# Fitting a minibinder to the tail terminator

This site on the tail terminator poses a problem of mixed chemistry. Its strands and loops display aromatic and aliphatic side chains among charged groups and exposed backbone. Covering a nonpolar surface with a binder releases water favorably, but any polar group buried along the way needs a new partner.

Target sequence: MSTVTLAAQAIAKAALTGVPVSSIVTNDPARFVRITRIGGPRERFLDRARILVECYGSKPSGSPDTGWSETAATTLADAFQAASSGGPWAGLWVTDWSPDSLSDYANPDYPKHARFQFTGTLFVLRS

Starting binder, a helical protein of 68 residues: SLTSIYKRQISKLPPEDKKQFLREVAIVLISRKKRGKITDEEIKDIAEELAPEITEEIYEEFRSLVFN

Predicted starting complex, target first:
Amino acid sequence: MSTVTLAAQAIAKAALTGVPVSSIVTNDPARFVRITRIGGPRERFLDRARILVECYGSKPSGSPDTGWSETAATTLADAFQAASSGGPWAGLWVTDWSPDSLSDYANPDYPKHARFQFTGTLFVLRS
Amino acid sequence: SLTSIYKRQISKLPPEDKKQFLREVAIVLISRKKRGKITDEEIKDIAEELAPEITEEIYEEFRSLVFN
Repeated sequence: MSTVTLAAQAIAKAALTGVPVSSIVTNDPARFVRITRIGGPRERFLDRARILVECYGSKPSGSPDTGWSETAATTLADAFQAASSGGPWAGLWVTDWSPDSLSDYANPDYPKHARFQFTGTLFVLRS
Repeated sequence: SLTSIYKRQISKLPPEDKKQFLREVAIVLISRKKRGKITDEEIKDIAEELAPEITEEIYEEFRSLVFN
């Protein structure tokens, strides 16, 4: 209930079976997703949370896997759209997903990974 | 459904909170309409479903927000 990122994580975990999803990543697995809140107003009844979703992928050879990362990002964007029909996701009702942007943007702190990332607003009913 | 969740939530609220709740729901519905995800007819159906839970004054304010 306290964080919209838990609902977003639940959606992402359901869409990408076996892929670690969290706000904080350790161990740098070959494939992982990071979800963070980057803004958006929290109204009295509605949280309009702007989130960043980063899909990191590397090949077994240790080089960036842009194909997987892009596919993961587009899969998750579609999953957020599909989840906007209700819920619950981590105990929260998701009422809308408003996409913003999608980009291929390498992260120099993760040189072995490609990163496709997207932003959007996840609309969630507060209790 | 989302409509039934909205109805359940609003039924518990005092009148001043019902106004605010509906202003926030209107934000969602306007955003969905702008993106082609909901029709005016579907919004009218939602408004009619919520009508028993609110006064005529609150209902008309809500309609003016979503249909400008």

All structures and changes in binding described here come from computation, not experiment. Each trial is compared with the baseline, meaning the best design up to that point, and mutations are always in the binder.

## Trial 1: E24I and R32H

On binder helix 2, Glu24 lies against target residues Glu43 through Leu46 and hydrogen-bonds to the backbone of Arg44, Phe45 and Leu46. Binder Arg32 forms a salt bridge with target Asp96. Do E24I and R32H improve complementarity at the interface?

Prediction: No, binding worsens greatly. The variant has no reliable placement on the target. Losing both the backbone bonds and the salt bridge is a plausible cause, though the two effects cannot be separated here.

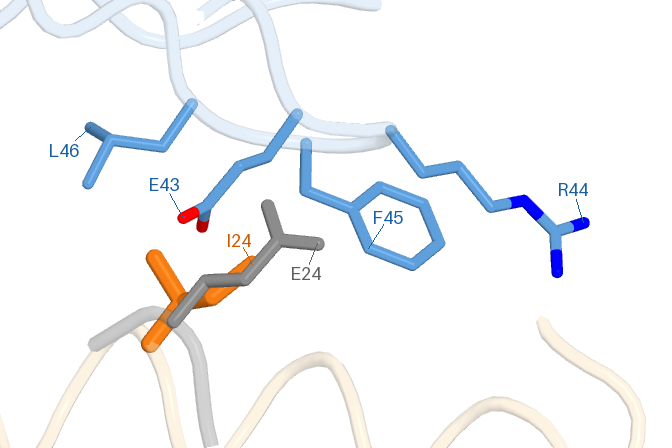
E24I, with the old side chain in gray, the new one in orange, and target Glu43, Arg44, Phe45 and Leu46 in blue. These views use one predicted model apiece and draw its polar contacts as dashes; only those that persist from model to model count as bonds in the text.

## Trial 2: R32Y

Here only binder Arg32, the partner of target Asp96, changes. Does the R32Y variant retain less affinity than the baseline?

Prediction: Yes, it retains less. Tyr32 still touches Asp96 and hydrogen-bonds to the backbone of target Thr95, but a neutral ring cannot form the salt bridge, which probably accounts for the loss.

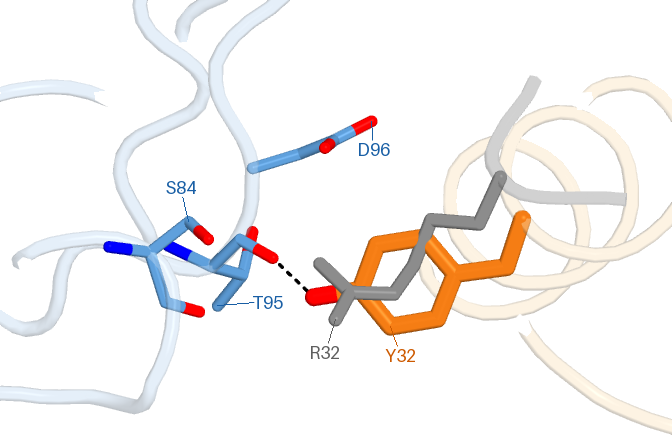
R32Y beside target Ser84, Thr95 and Asp96.

## Trial 3: S31R

Ser31, on binder helix 2, only grazes target Asp96, Ser98 and Phe123. Suppose S31R is introduced. What happens to binding?

Prediction: Probably little changes. Arg31 hydrogen-bonds to Ser98 and rests against Phe123, while binder Arg35 loses its packing against Ser98. The gains and losses may cancel, and the starting design remains the baseline.

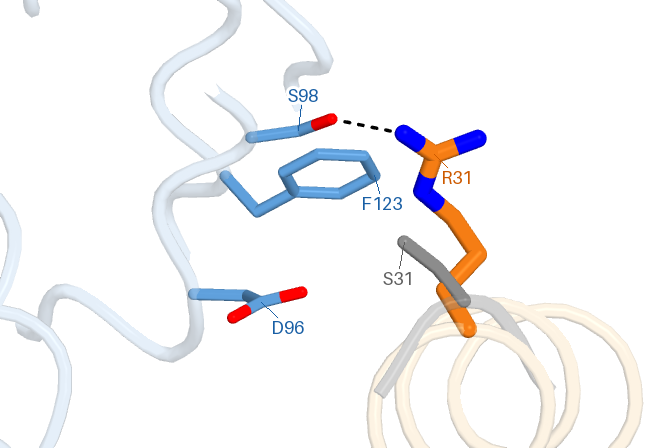
S31R with target Asp96, Ser98 and Phe123.

## Trial 4: L2K and D17Y

Leu2, on binder helix 1, touches target Ser85, Gly86 and Thr95. Asp17, on helix 2, pairs with target Arg44 and contacts Phe45. Do L2K and D17Y improve the fit to the target?

Prediction: Yes, binding improves, and both mutations enter the baseline. Lys2 makes no lasting contact, while Tyr17 lies against Phe45. Elsewhere, binder Gln9 gains a hydrogen bond to the backbone of target Arg126. Aromatic packing may more than repay the lost salt bridge, although this trial alone cannot credit either mutation.

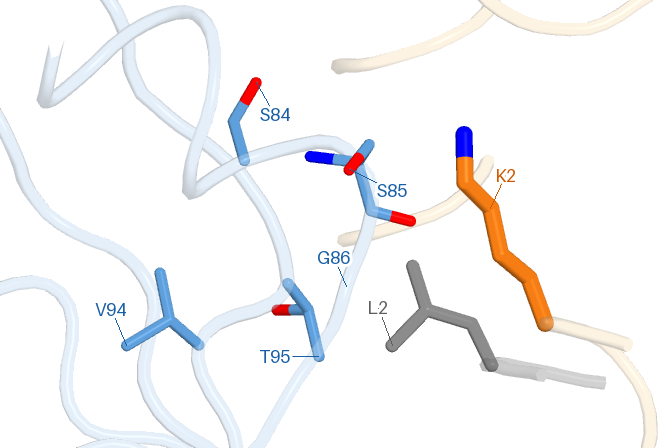
L2K near target Ser84, Ser85, Gly86, Val94 and Thr95.

## Trial 5: E24D

Binder Glu24 bonds to the target backbone from Arg44 to Leu46, close to the like charge of target Glu43. Does the E24D variant retain less affinity than the baseline?

Prediction: No, it holds more, and E24D is carried forward. Asp24 keeps the backbone bonds to Arg44 and Phe45, loses the one to Leu46, and remains near Glu43. Binder Ile27 now reaches Glu43, so the shorter acid may let the helix settle more snugly, but the contacts offer no firm explanation.

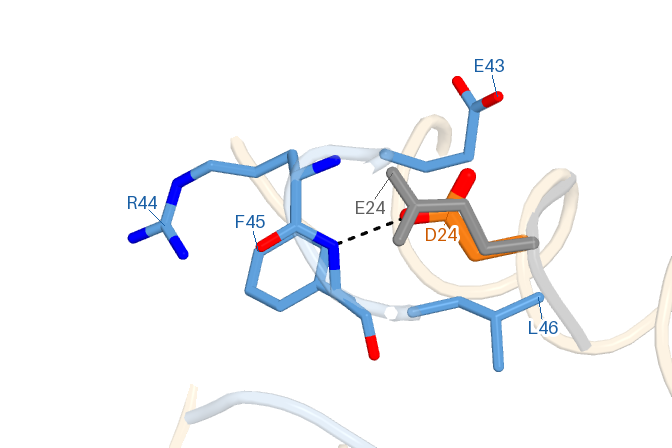
E24D alongside target Glu43, Arg44, Phe45 and Leu46.

## Trial 6: I5F

Ile5, on binder helix 1, sits against target Trp93 and Leu125. Suppose I5F is introduced. How does binding respond?

Prediction: It probably weakens sharply. Phe5 touches the same two residues, binder Lys2 gains contacts with target Ser85 and Gly86, and binder Ser31 loses a hydrogen bond to target Asp96. The larger ring may shift the helices, though these changes do not readily explain so large a loss.

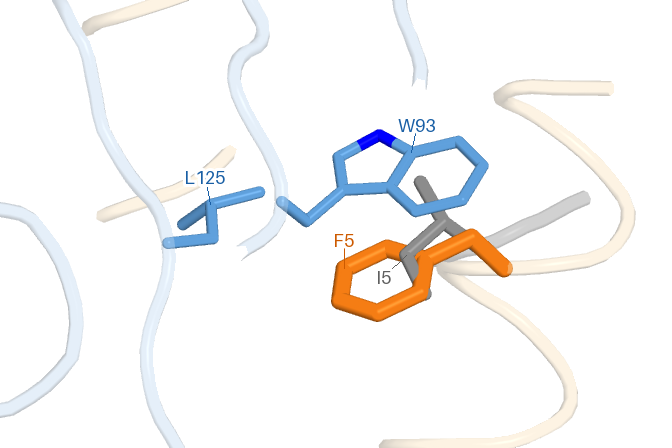
I5F with target Trp93 and Leu125.

## Trial 7: Q20I and I27D

On binder helix 2, Gln20 contacts target Arg44 and Phe45, and Ile27 contacts target Glu43, Leu46 and Arg48. Do Q20I and I27D make the surfaces more complementary?

Prediction: No, binding becomes far worse, and no dependable bound arrangement emerges. An acid beside Leu46 and Glu43 could cost nonpolar packing and add repulsion, but Q20I may also contribute.

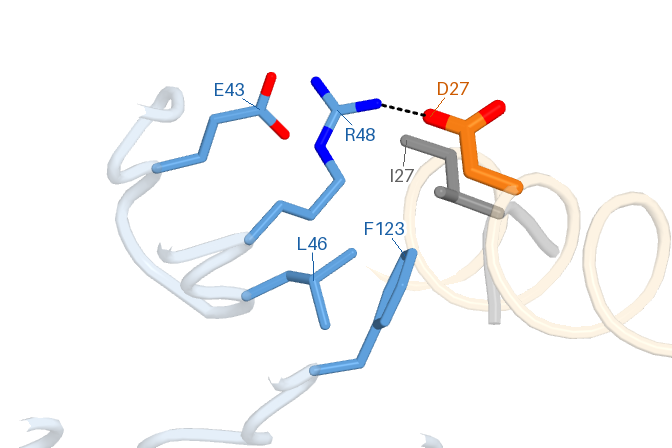
I27D among target Glu43, Leu46, Arg48 and Phe123.

## Trial 8: R8D and K37E

Arg8, on binder helix 1, just brushes target Trp93. Lys37, in a binder loop, forms a salt bridge with target Asp96 and hydrogen-bonds to Gln81, Ser84 and the backbone of Trp97. Does the variant with R8D and K37E retain less affinity than the baseline?

Prediction: Yes, far less, and its position on the target is uncertain. Glu37 would put a negative charge next to Asp96, a likely penalty, although neither charge reversal is tested alone.

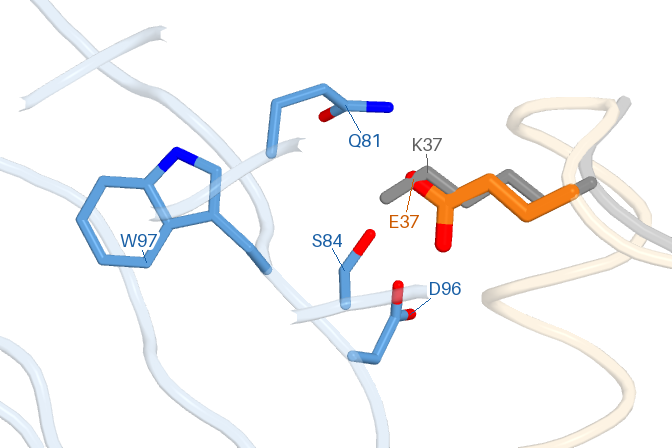
K37E, overlaid on the earlier design's pose, with target Gln81, Ser84, Asp96 and Trp97.

## Trial 9: F21L and V28K

Along binder helix 2, Phe21 meets target Phe45 and Val28 meets target Leu46. Suppose F21L and V28K are introduced together. What becomes of binding?

Prediction: It likely weakens a great deal, leaving no well-defined complex. One mutation removes an aromatic partner of Phe45, and the other brings a charge against nonpolar Leu46. Either or both could be responsible.

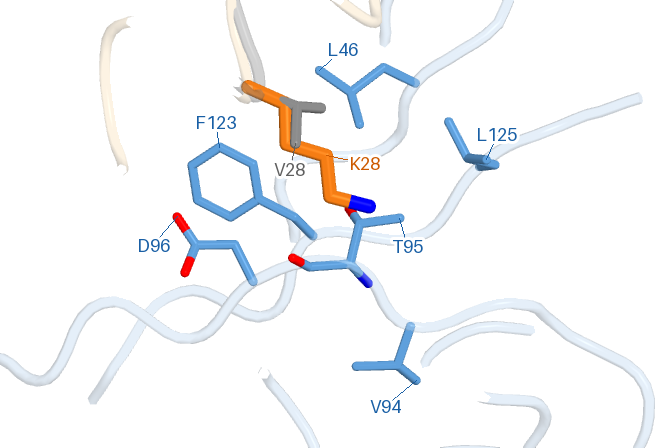
V28K, placed on the earlier design's pose, with target Leu46, Val94, Thr95, Asp96, Phe123 and Leu125.

## Trial 10: R32N

In the current baseline, binder Arg32 pairs with target Asp96 and also hydrogen-bonds to the backbone of Ser84 and Thr95. Does R32N improve complementarity?

Prediction: No, binding worsens greatly. The binder docks differently, with Asn32 against target Phe45. Asparagine, like tyrosine, is uncharged, and it is also much shorter than arginine, so it probably cannot sustain the original polar network.

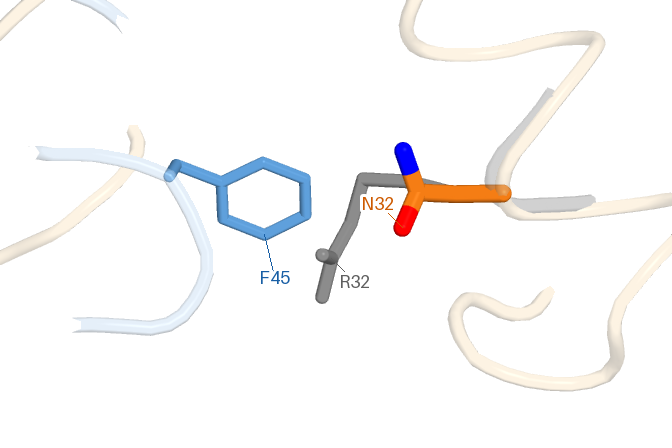
R32N with target Phe45, the old binder overlaid on the new pose.

## Trial 11: K2L

Binder Lys2 has no stable partner on the target. Does the K2L variant, which restores the starting residue, retain less affinity than the baseline?

Prediction: No, it holds more and becomes the baseline. Leu2 nestles against target Ser85 and Thr95, binder Tyr6 and Val28 also reach Thr95, and binder Gln9 regains its bond to the backbone of target Arg126. Leucine seems to seat helix 1 better, which suggests that D17Y supplies the gain in trial 4.

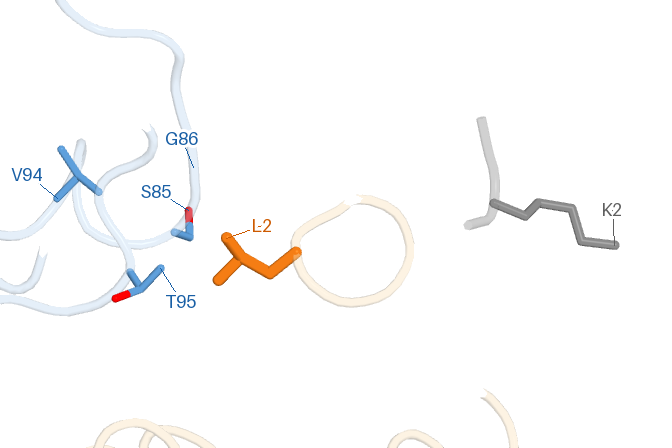
K2L with target Ser85, Gly86, Val94 and Thr95, the old binder overlaid on the new pose.

## Trial 12: I27D

Binder Ile27 lies across target Glu43, Leu46 and Arg48. Suppose I27D is introduced on its own. What happens to binding?

Prediction: It probably weakens severely, and the binder has no trustworthy placement. This mutation is therefore damaging without Q20I. Any attraction to Arg48 apparently fails to offset lost nonpolar packing and the nearness of Glu43.

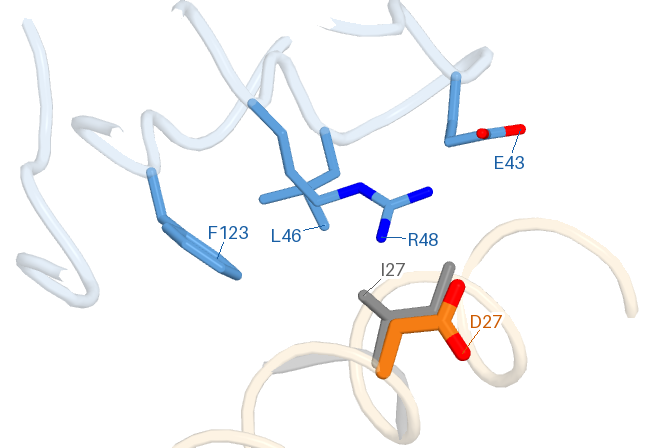
I27D, set on the earlier design's pose, with target Glu43, Leu46, Arg48 and Phe123.

## Trial 13: D24E and R63L

Binder Asp24 touches target Glu43, Phe45 and Leu46 and bonds to the Phe45 backbone. Arg63, on binder helix 4, has no persistent target contact. Do D24E and R63L improve the fit?

Prediction: No, binding is essentially unchanged, and neither is kept. Glu24 bonds to the backbone of Phe45 and Leu46, while Leu63 finds no regular partner. Either acid appears workable at position 24. Aspartate's advantage in trial 5 may depend on context or be masked here by R63L.

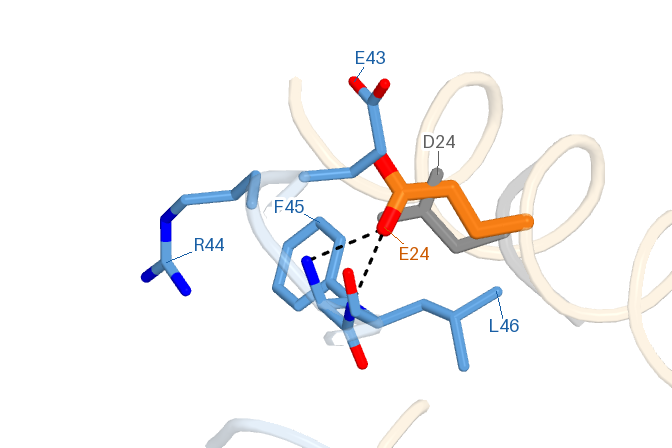
D24E beside target Glu43, Arg44, Phe45 and Leu46.

## Trial 14: I27L

Binder Ile27, in contact with target Glu43, Leu46 and Arg48, is exchanged for its isomer. Does the I27L variant retain less affinity than the baseline?

Prediction: No, it retains about the same, and Ile27 stays. Leu27 covers the same target residues, suggesting that nonpolar bulk matters more here than where the side chain branches.

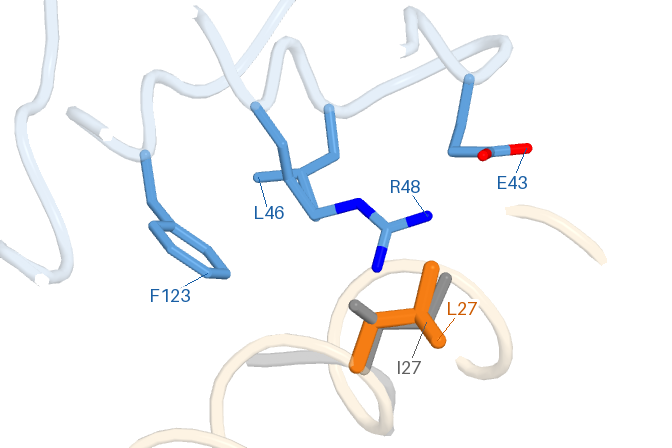
I27L among target Glu43, Leu46, Arg48 and Phe123.

## Trial 15: I27E

Suppose I27E puts glutamate where binder Ile27 meets target Glu43, Leu46 and Arg48. How does binding respond?

Prediction: It likely falls steeply. The binder adopts another orientation, in which Glu27 has no consistent target contact. Both acids fare badly while leucine is tolerated, which points to charge in a nonpolar contact more than to side-chain length.

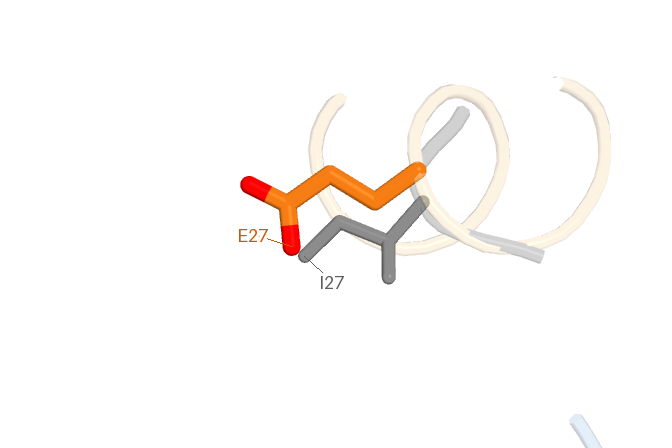
I27E, with the old binder overlaid on the new pose.

## Trial 16: D24L

Binder Asp24 bonds to the backbone of target Phe45 and sits against Leu46 and the like-charged Glu43. Does D24L improve complementarity at the interface?

Prediction: No, binding worsens greatly, with no convincing bound arrangement. Leucine removes the repulsion, but its side chain cannot accept hydrogen bonds. The backbone bonds probably matter more, a reading that also fits E24I in trial 1.

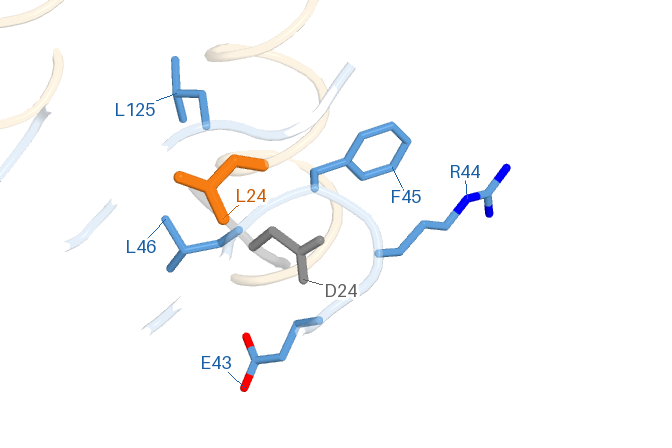
D24L with target Glu43, Arg44, Phe45, Leu46 and Leu125.

## Which design ranks highest?

The design from trial 11 is predicted to bind far better than the start, with a confidently modelled interface. It differs from the start only by D17Y and E24D.

Final sequence: SLTSIYKRQISKLPPEYKKQFLRDVAIVLISRKKRGKITDEEIKDIAEELAPEITEEIYEEFRSLVFN

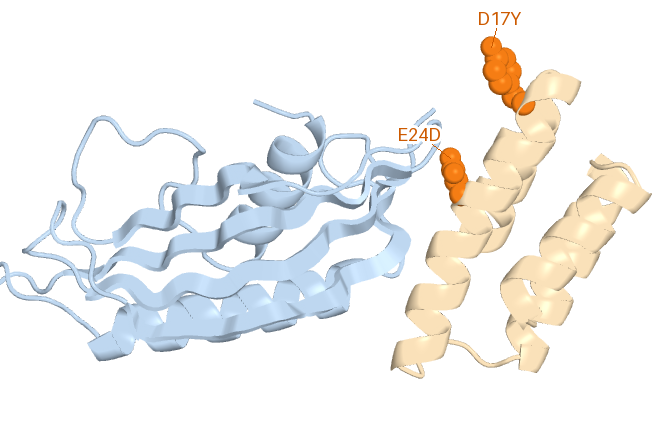
The final complex, with the target in pale blue, the binder in pale orange, and the side chains changed by D17Y and E24D as orange spheres.

## What does this target want from a binder?

The predictions favor a helix 2 that combines nonpolar packing with two polar anchors. Binder Leu13, Tyr17, Gln20 and Phe21 surround target Phe45, with tyrosine apparently preferable to aspartate at position 17. Target Leu46 is covered by binder Val28 and by isoleucine or leucine at position 27.

One anchor is an acid at binder position 24 that hydrogen-bonds to the target backbone around Phe45. The other is the binder's basic cluster of Arg32, Arg35 and Lys37 around target Asp96. On helix 1, the predictions favor aliphatic side chains, with Leu2 against target Thr95 and Ile5 against target Trp93.

They disfavor acids at binder position 27, a nonpolar residue at 24, neutral replacements for Arg32, phenylalanine at 5 and lysine at 2. V28K and K37E also look risky, though each is tested only alongside another mutation.